Our target is a carrier domain-containing protein from Bacillus, possibly just one domain of it, with this sequence: MKEIKERIINTLVDASEGALDREIIVQVNDDINALSLNSLTIIRWLVNMEDEFDVEFDMEKVVLQDKLIDSFEKLTDYIQNHN

The site is a mostly helical surface, with a hydrophobic patch between a loop on one side and an acidic rim on the other. We start from a nanobody, numbered sequentially along its chain: EVQLVESGGGVVQPGGSLRLSCAASGFTSGISFEYWYRQAAGIERELIASINYIGRTRYVKSVKGRFTISRDNSENTMYLQMNSLRAEDTGLYYCAKLIFYILPDGSGNVIPVRYWGQGTLVTVSS

The two are predicted to dock like this:
């Protein structure tokens, strides 16, 4: 859903602590790897999303090795399936 | 090196309570997440409760309202309060700690390390 994607993007803006804004994030379309997020930003982002959507992430797997955060579409699917 | 030691397991009747403790030894710095898992015979280890680095707790449906995860950072110990115990709660209970160590190079990158306790047995039987 577009509404879930908007909320995902807002959590990323917050997690970046001023490094990213919406315009930068939208420019990568659905390729989050293009943002070159560092691990600390990813951890903050995952925690923000857990709070926003009331879901649980496998923090170690997602931070290091999972393709879940490569794409807003994958994230949206995950969130919808863990309602 | 970080070591986790669980205690507080035992035999209890249905409806009873137990408090599990998980004492961590060793210096830890970084961003930590704490978990309780359980494993019944013939089943894969399942996550039952978590507390994230900002203190927010989550529970699986089967324990929500009966179990409470908490931590005391001054004692480097986390707890699982288990109330209204049922036969299906029988199993080996493990604490786990996931630590993201922050690299000192200013990059914002981390090294994750997961630590496990050895488990404490909880038996709920009449």
């Amino acid at each position: 859903m577009k509404e879930i994607k908007e909320r995902i993007i807002n959590t990323l803006v917050d997690a970046s602590e001023g490094a990213l804004d919406r315009e930068i994030i939208v420019q990568v379309n659905d390729d989050i790897n293009a943002l070159s997020l560092n691990s600390l930003t990813i951890i903050r982002w995952l925690v923000n999303m857990e709070d926003e959507f009331d879901v649980e992430f496998d923090m170690e797997k997602v931070v290091l090795q999972d393709k879940l955060i490569d794409s807003f579409e994958k994230l949206t699917d995950y969130i919808q399936n863990h309602n | 090196e970080v070591q986790l030691v669980e205690s507080g397991g035992g035999v209890v009747q249905p409806g009873g309570s137990l408090r599990l403790s998980c004492a961590a030894s060793g210096f830890t710095s970084g961003i930590s997440f704490e978990y309780w898992y359980r494993q019944a015979a013939g089943i894969e280890r399942e996550l039952i409760a978590s507390i994230n680095y900002i203190g927010r707790t989550r529970y699986v449906k089967s324990v929500k309202g009966r179990f409470t995860i908490s931590r005391d950072n001054s004692e480097n110990t986390m707890y699982l309060q288990m109330n209204s115990l049922r036969a299906e709660d029988t199993g080996l209970y493990y604490c786990a700690k996931l630590i993201f160590y922050i690299l000192p190079d200013g990059s914002g990158n981390v090294i994750p390390v997961r630590y496990w306790g050895q488990g404490t047995l909880v038996t709920v039987s009449s």

Every structure here is computed rather than measured, and every verdict on binding is a prediction drawn from a modeled interface.

At the outset, binder F33 in CDR1 and F100 in CDR3 cover the patch around target I43, V47 and M59. Along the rim, binder R56, R58 and R114 form salt bridges with target D51, D54 and E60. This design is our first lead, and each mutant is built on whichever lead is current.

The first mutant combines R56K and R58H in CDR2 with V110F in CDR3. Put simply, it is predicted to stick less tightly. Lysine keeps the salt bridge to target D51, but neither it nor histidine pairs with target D54, while phenylalanine adds a contact with target L40. Weaker charge pairing may be the cost, though the substitutions aren't separated. We keep the starting design.

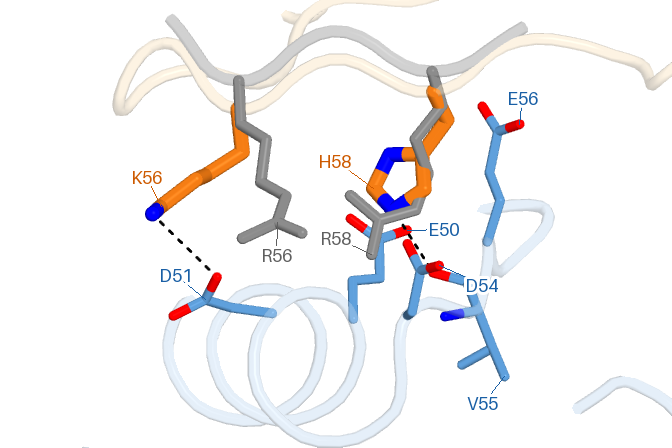
R58H and R56K beside target E50, D51, D54, V55 and E56, with old side chains gray, new ones orange and target residues blue. Throughout, dashed lines are the polar contacts of just the one model drawn; some don't hold up in repeat predictions, and the text doesn't count them.

Next, S107P in CDR3 probably leaves the binder holding on far more tightly, the model says. Serine's backbone hydrogen bond to target N38 goes, and proline only grazes target L37. But the interface shifts: binder R58 gains a salt bridge to target D51, and binder F100 trades target V63 for L46. Proline restricts the backbone, so it may favor a loop shape that seats the binder better. This becomes the current lead.

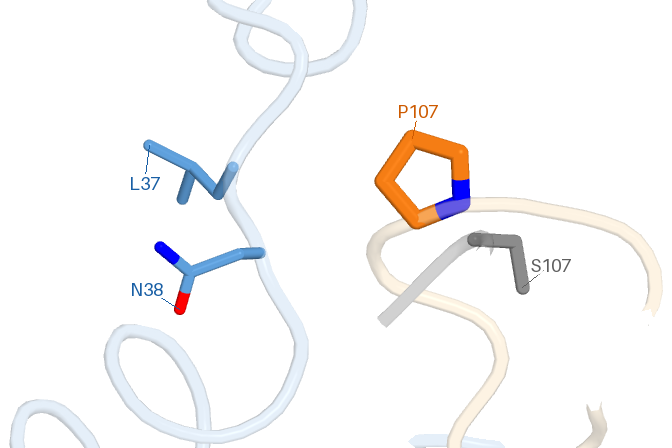
S107P near target L37 and N38, with the old binder laid onto the new pose.

When you put N52K into CDR2, predicted affinity rises. Asparagine hardly reaches target V47, whereas lysine lies against it and forms salt bridges with target E50 and E56. That seems a natural fit, with a hydrocarbon stem crossing the patch and a positive tip at the rim. We carry K52 forward alongside P107.

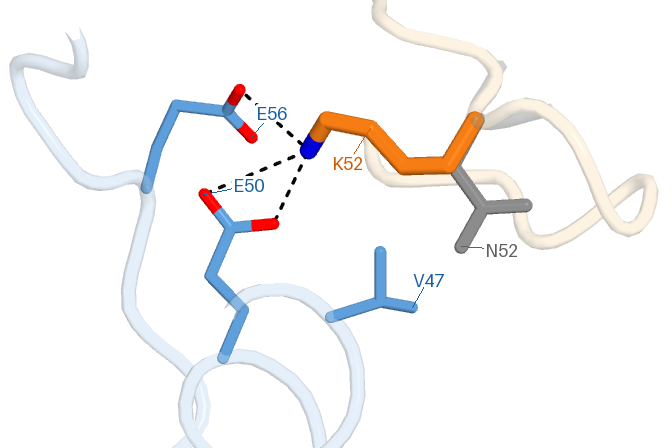
N52K with target V47, E50 and E56.

Mutant Y35A, in CDR1, behaves in the model as a badly compromised binder. Tyrosine only brushes target E56 and M59, and alanine makes no lasting contact. Yet binder S50 loses its hydrogen bond to target E56, and binder R114 its salt bridge to target E60. The ring may be a support that positions other residues, and we keep it.

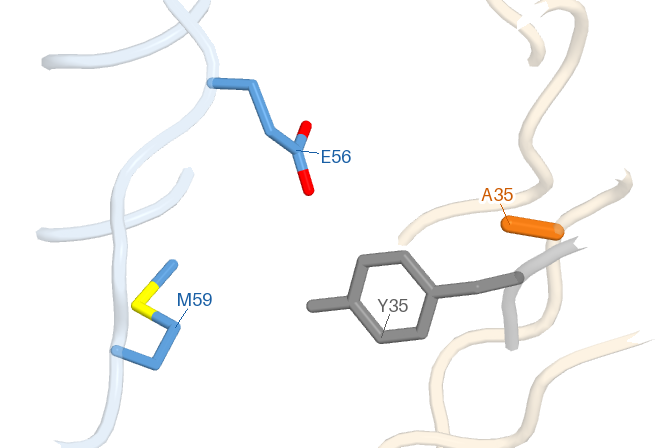
Y35A with target E56 and M59.

Now I31F, S50N and K52I on the binder: predicted binding is sharply down against the current lead. Phenylalanine adds target L40 to the existing contact with I43. However, asparagine drops serine's hydrogen bond to target E56, and isoleucine still meets target V47 but cannot form lysine's salt bridges. The extra packing apparently doesn't pay for those polar losses.

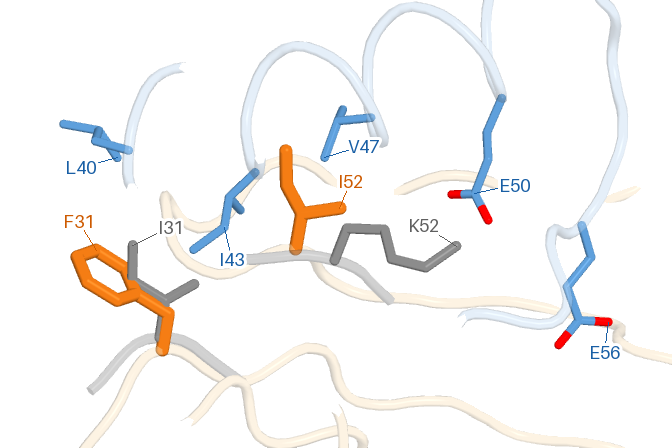
K52I and I31F with target L40, I43, V47, E50 and E56.

Grafting K52S, I54K and P107S onto the current lead greatly loosens its modeled grip. The new lysine rests on target V47 and hydrogen-bonds to target N48, but it doesn't take over the old lysine's salt bridges to target E50 and E56. The proline is gone too, so undoing both earlier gains is the likely explanation.

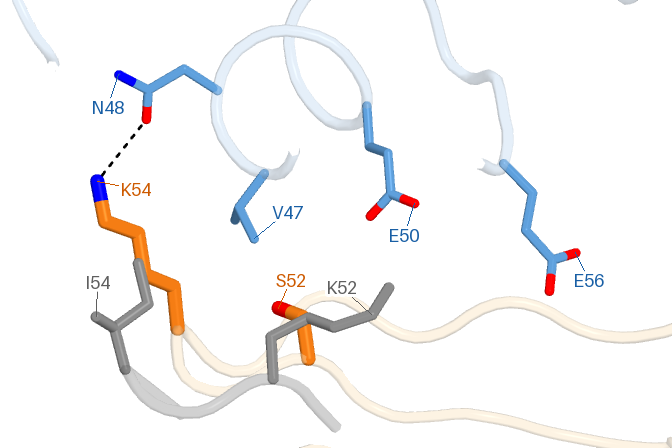
K52S and I54K with target V47, N48, E50 and E56.

Take L98I, V110P and P112K, all in CDR3. Put simply, they are predicted to make the binder stick far less tightly. Isoleucine still meets target M59, but the new proline only skims target S39, where valine sat snugly. Lysine inherits target V63 and L64 and adds M59, putting a charge among hydrophobic side chains. That mismatch could be responsible, as could reshaping the loop by moving a proline.

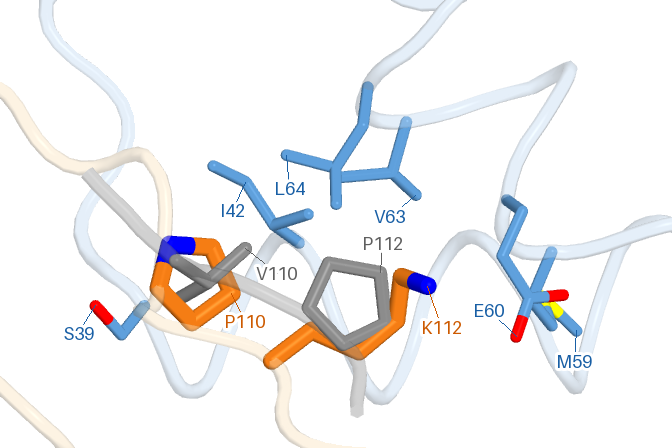
P112K and V110P with target S39, I42, M59, E60, V63 and L64.

S29F, K52N and P107S together probably leave the binder holding less tightly, by the computation. Binder position 29 has no stable target contact with either side chain. The other substitutions restore starting residues, and the salt bridges to target E50 and E56 vanish, along with binder G108's backbone hydrogen bond to target L37. The reversions look like the cause.

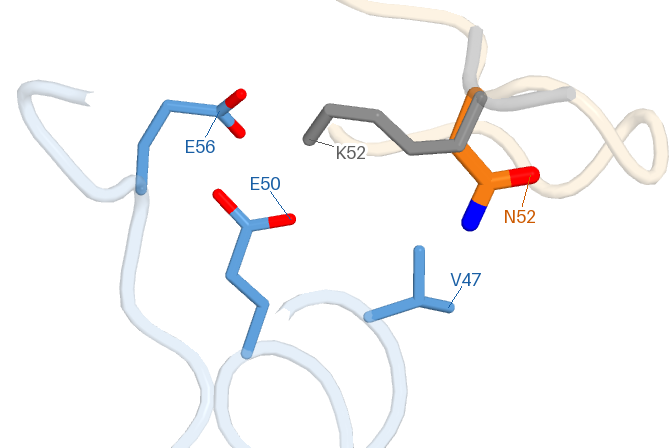
K52N with target V47, E50 and E56.

When you put in F33D, R56Q and P112D, predicted affinity falls steeply. The model can't place this mutant reliably, so we can reason only from the old contacts. Binder F33 and P112 sit on hydrophobic surface, where aspartate would be costly to bury, and glutamine lacks the charge that pairs binder R56 with target D51.

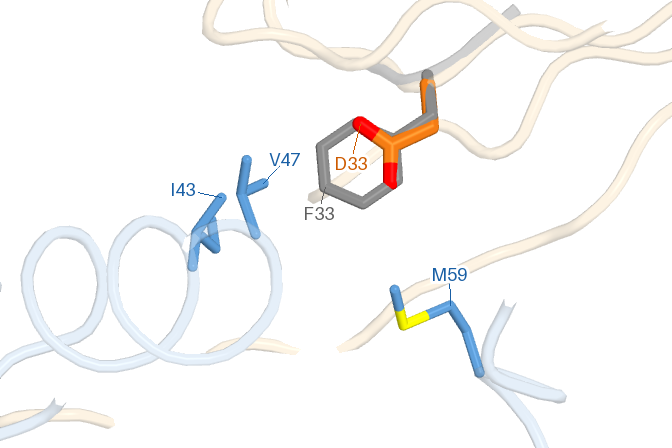
F33D with target I43, V47 and M59, the mutant laid onto the earlier design's pose.

Mutant V113Y, in CDR3, is modeled as about equivalent to the current lead. Neither valine nor tyrosine engages the target steadily, which is presumably why the extra bulk matters little. We stay with valine.

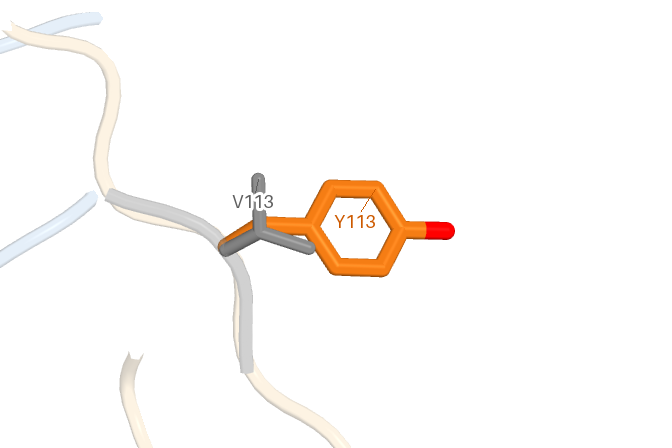
V113Y, with no target residue close enough to draw.

N109D in the same loop: predicted binding is essentially flat. Asparagine and aspartate both just graze target S39, so the new charge seems to have little to act on. Binder Y53 picks up a contact with target R44, but the lead stands.

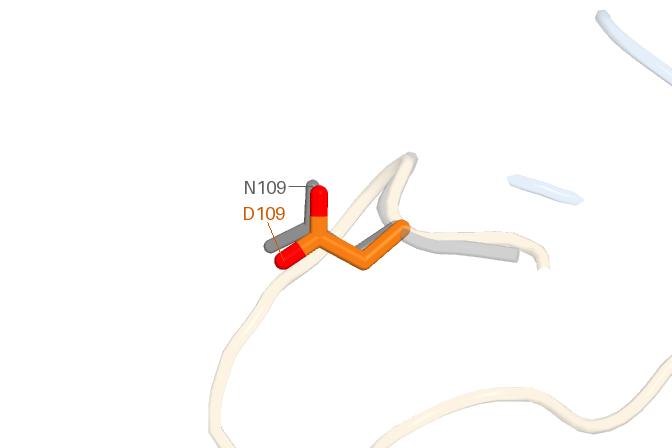
N109D, with no target residue near enough to be shown.

Grafting G108Q onto the current lead leaves its computed grip about unchanged. Glycine's backbone hydrogen bond to target L37 gives way to glutamine packing against target L37 and I42. It looks like an even trade, and glycine stays.

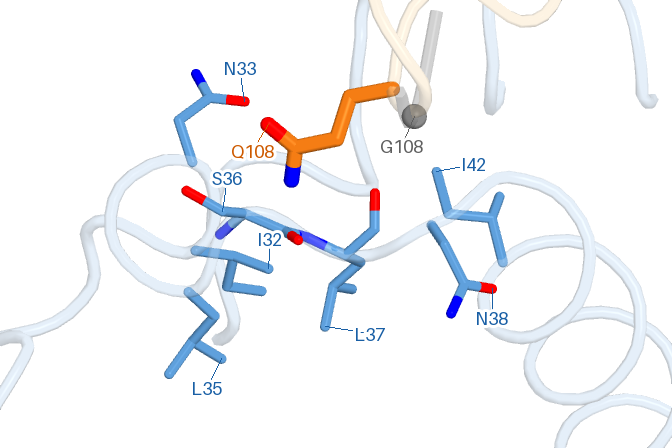
G108Q among target residues including L37, N38 and I42.

Then come R56D, R58M and G108Y. Put simply, we expect this binder to stick much less tightly. Aspartate puts a negative charge beside target D51, methionine gives up the salt bridge to target D54, and binder K52 loses its pairing with target E56. Tyrosine swaps the backbone bond to target L37 for contact with I42. Since glutamine is tolerated in that spot, the disrupted charge pairing is the stronger suspect.

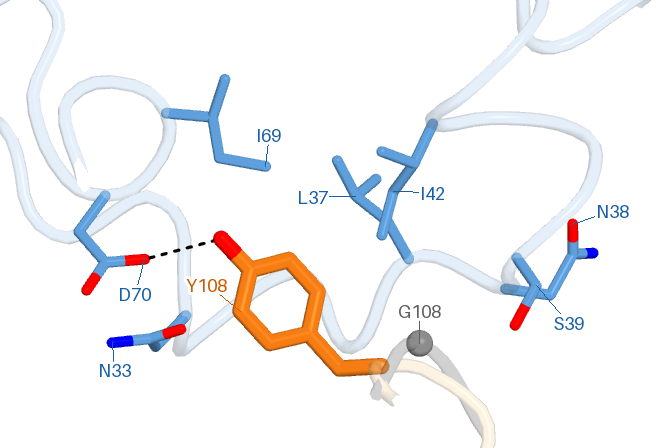
G108Y among target residues including L37, N38, S39 and I42.

K52N, P107S and V110T probably weaken the binder's hold, according to the model. Threonine adds hydrogen bonding to target S39, and serine regains its backbone bond to target N38. Those gains at the loop apparently can't make up for losing the proline and the lysine's salt bridges.

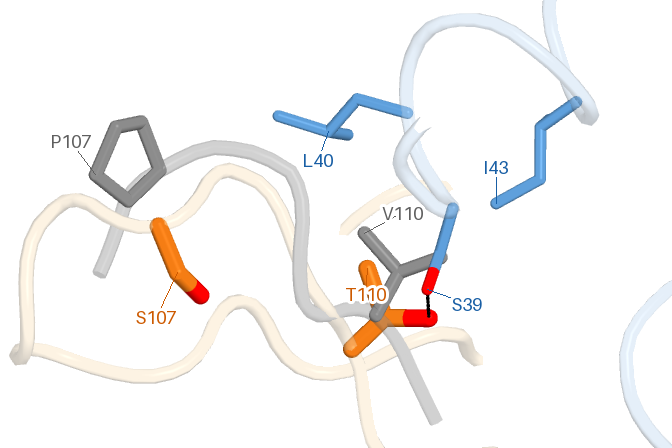
V110T and P107S with target S39, L40 and I43, the old binder laid onto the new pose.

When you put V110I into the binder, predicted affinity roughly holds. Isoleucine keeps valine's contact with target S39 and also reaches target I42 and V63. The contacts don't explain why this added packing brings no clear gain. Valine remains.

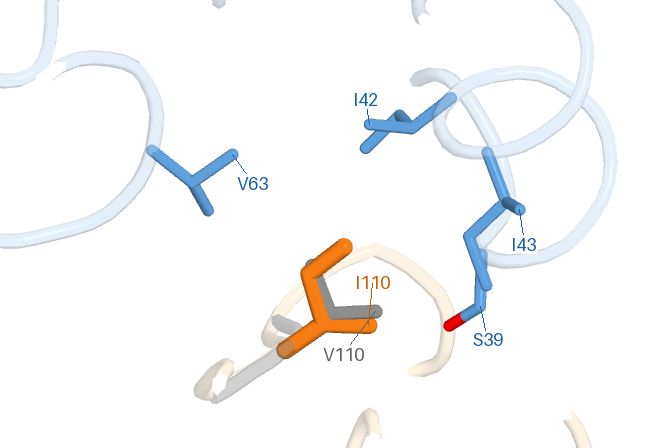
V110I with target S39, I42, I43 and V63.

The mutant with I54T in CDR2 and I102V and L103G in CDR3 behaves in the model as an improved binder. Threonine brushes target V47, where isoleucine had no lasting contact; valine eases away from target S39; and binder position 103 stays off the target. Elsewhere, binder P107 settles against target N38, and binder V110 against target I42. Smaller side chains may let CDR3 sit better, but no single substitution can take the credit. All three enter the current lead.

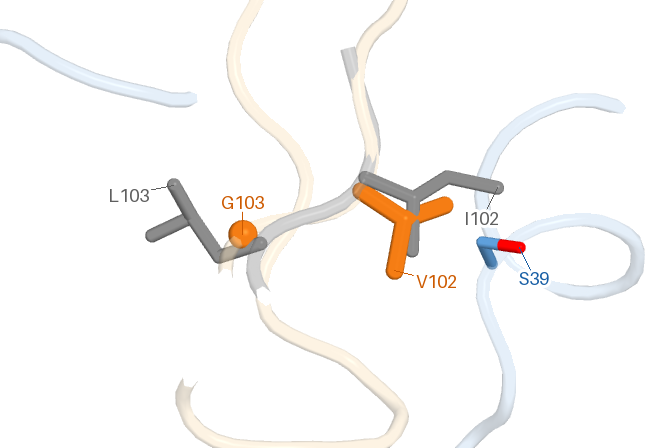
I102V and L103G with target S39.

R58L on the binder: predicted binding is down against this new lead. Arginine forms salt bridges with target D51 and D54 and hydrogen-bonds to the backbone of target E50. Leucine can do neither, and merely skirts target D54, V55 and E56. Made alone, this substitution supports the idea that the rim rewards a long, positive side chain here. We keep arginine.

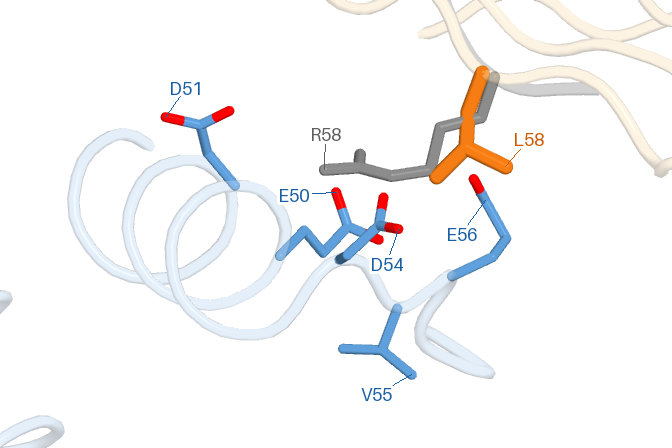
R58L with target E50, D51, D54, V55 and E56.

Grafting F33V onto the current lead loosens its predicted grip severely. Phenylalanine spans target I43, V47 and M59, while valine scarcely reaches V47. Binder K52 also loses its salt bridges, and binder S50 its hydrogen bond to target E56. So the ring seems both to cover the patch and to hold CDR2 in register, and it stays.

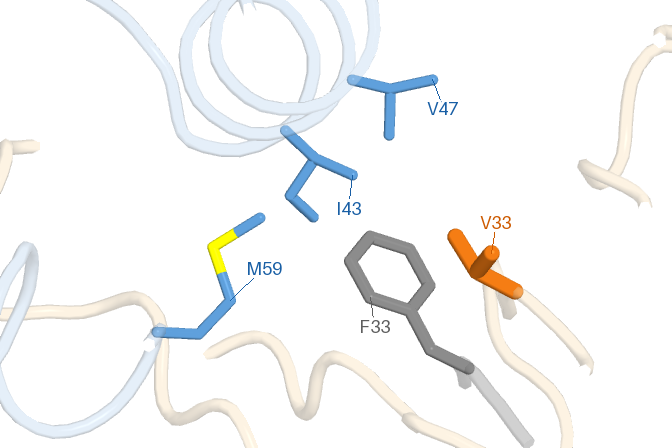
F33V with target I43, V47 and M59.

The best design overall therefore carries N52K, I54T, I102V, L103G and S107P. Its interface is modeled with confidence, and it is predicted to bind far better than the start. Here is its sequence: EVQLVESGGGVVQPGGSLRLSCAASGFTSGISFEYWYRQAAGIERELIASIKYTGRTRYVKSVKGRFTISRDNSENTMYLQMNSLRAEDTGLYYCAKLIFYVGPDGPGNVIPVRYWGQGTLVTVSS

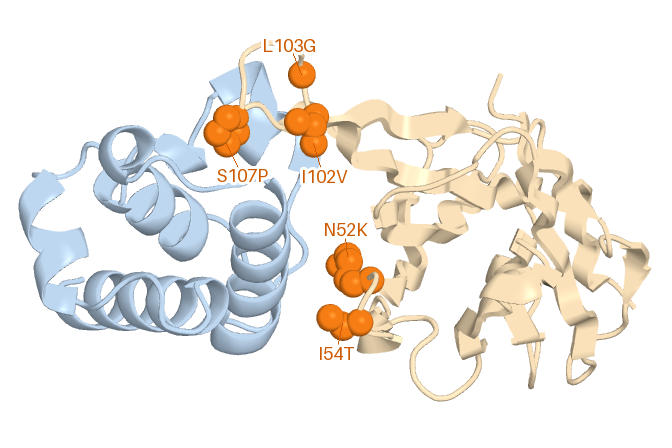
The whole final complex, with the target pale blue, the binder pale orange and side chains that differ from the start as orange spheres.

So what does this target want from a binder? At the center, the predictions favor a large hydrophobic side chain, binder F33, over target I43, V47 and M59, with binder Y35 as a likely support. Binder L98, F100 and P112 extend that nonpolar cover. Along the rim, they favor long, positive side chains: binder K52 for target E50 and E56, and binder R56 and R58 for target D51 and D54, with binder S50 and R114 adding polar contacts. In CDR3 they favor proline at 107, probably for its shape, and they prefer the smaller V102 and G103 as a package with T54 in CDR2.

Binder positions 108, 109, 110 and 113 tolerate the single substitutions tried, without predicted gain. What the predictions advise against is shrinking the CDR1 aromatics, facing the acidic rim with neutral or negative replacements for those positive residues and, more tentatively, placing charges on the hydrophobic patch.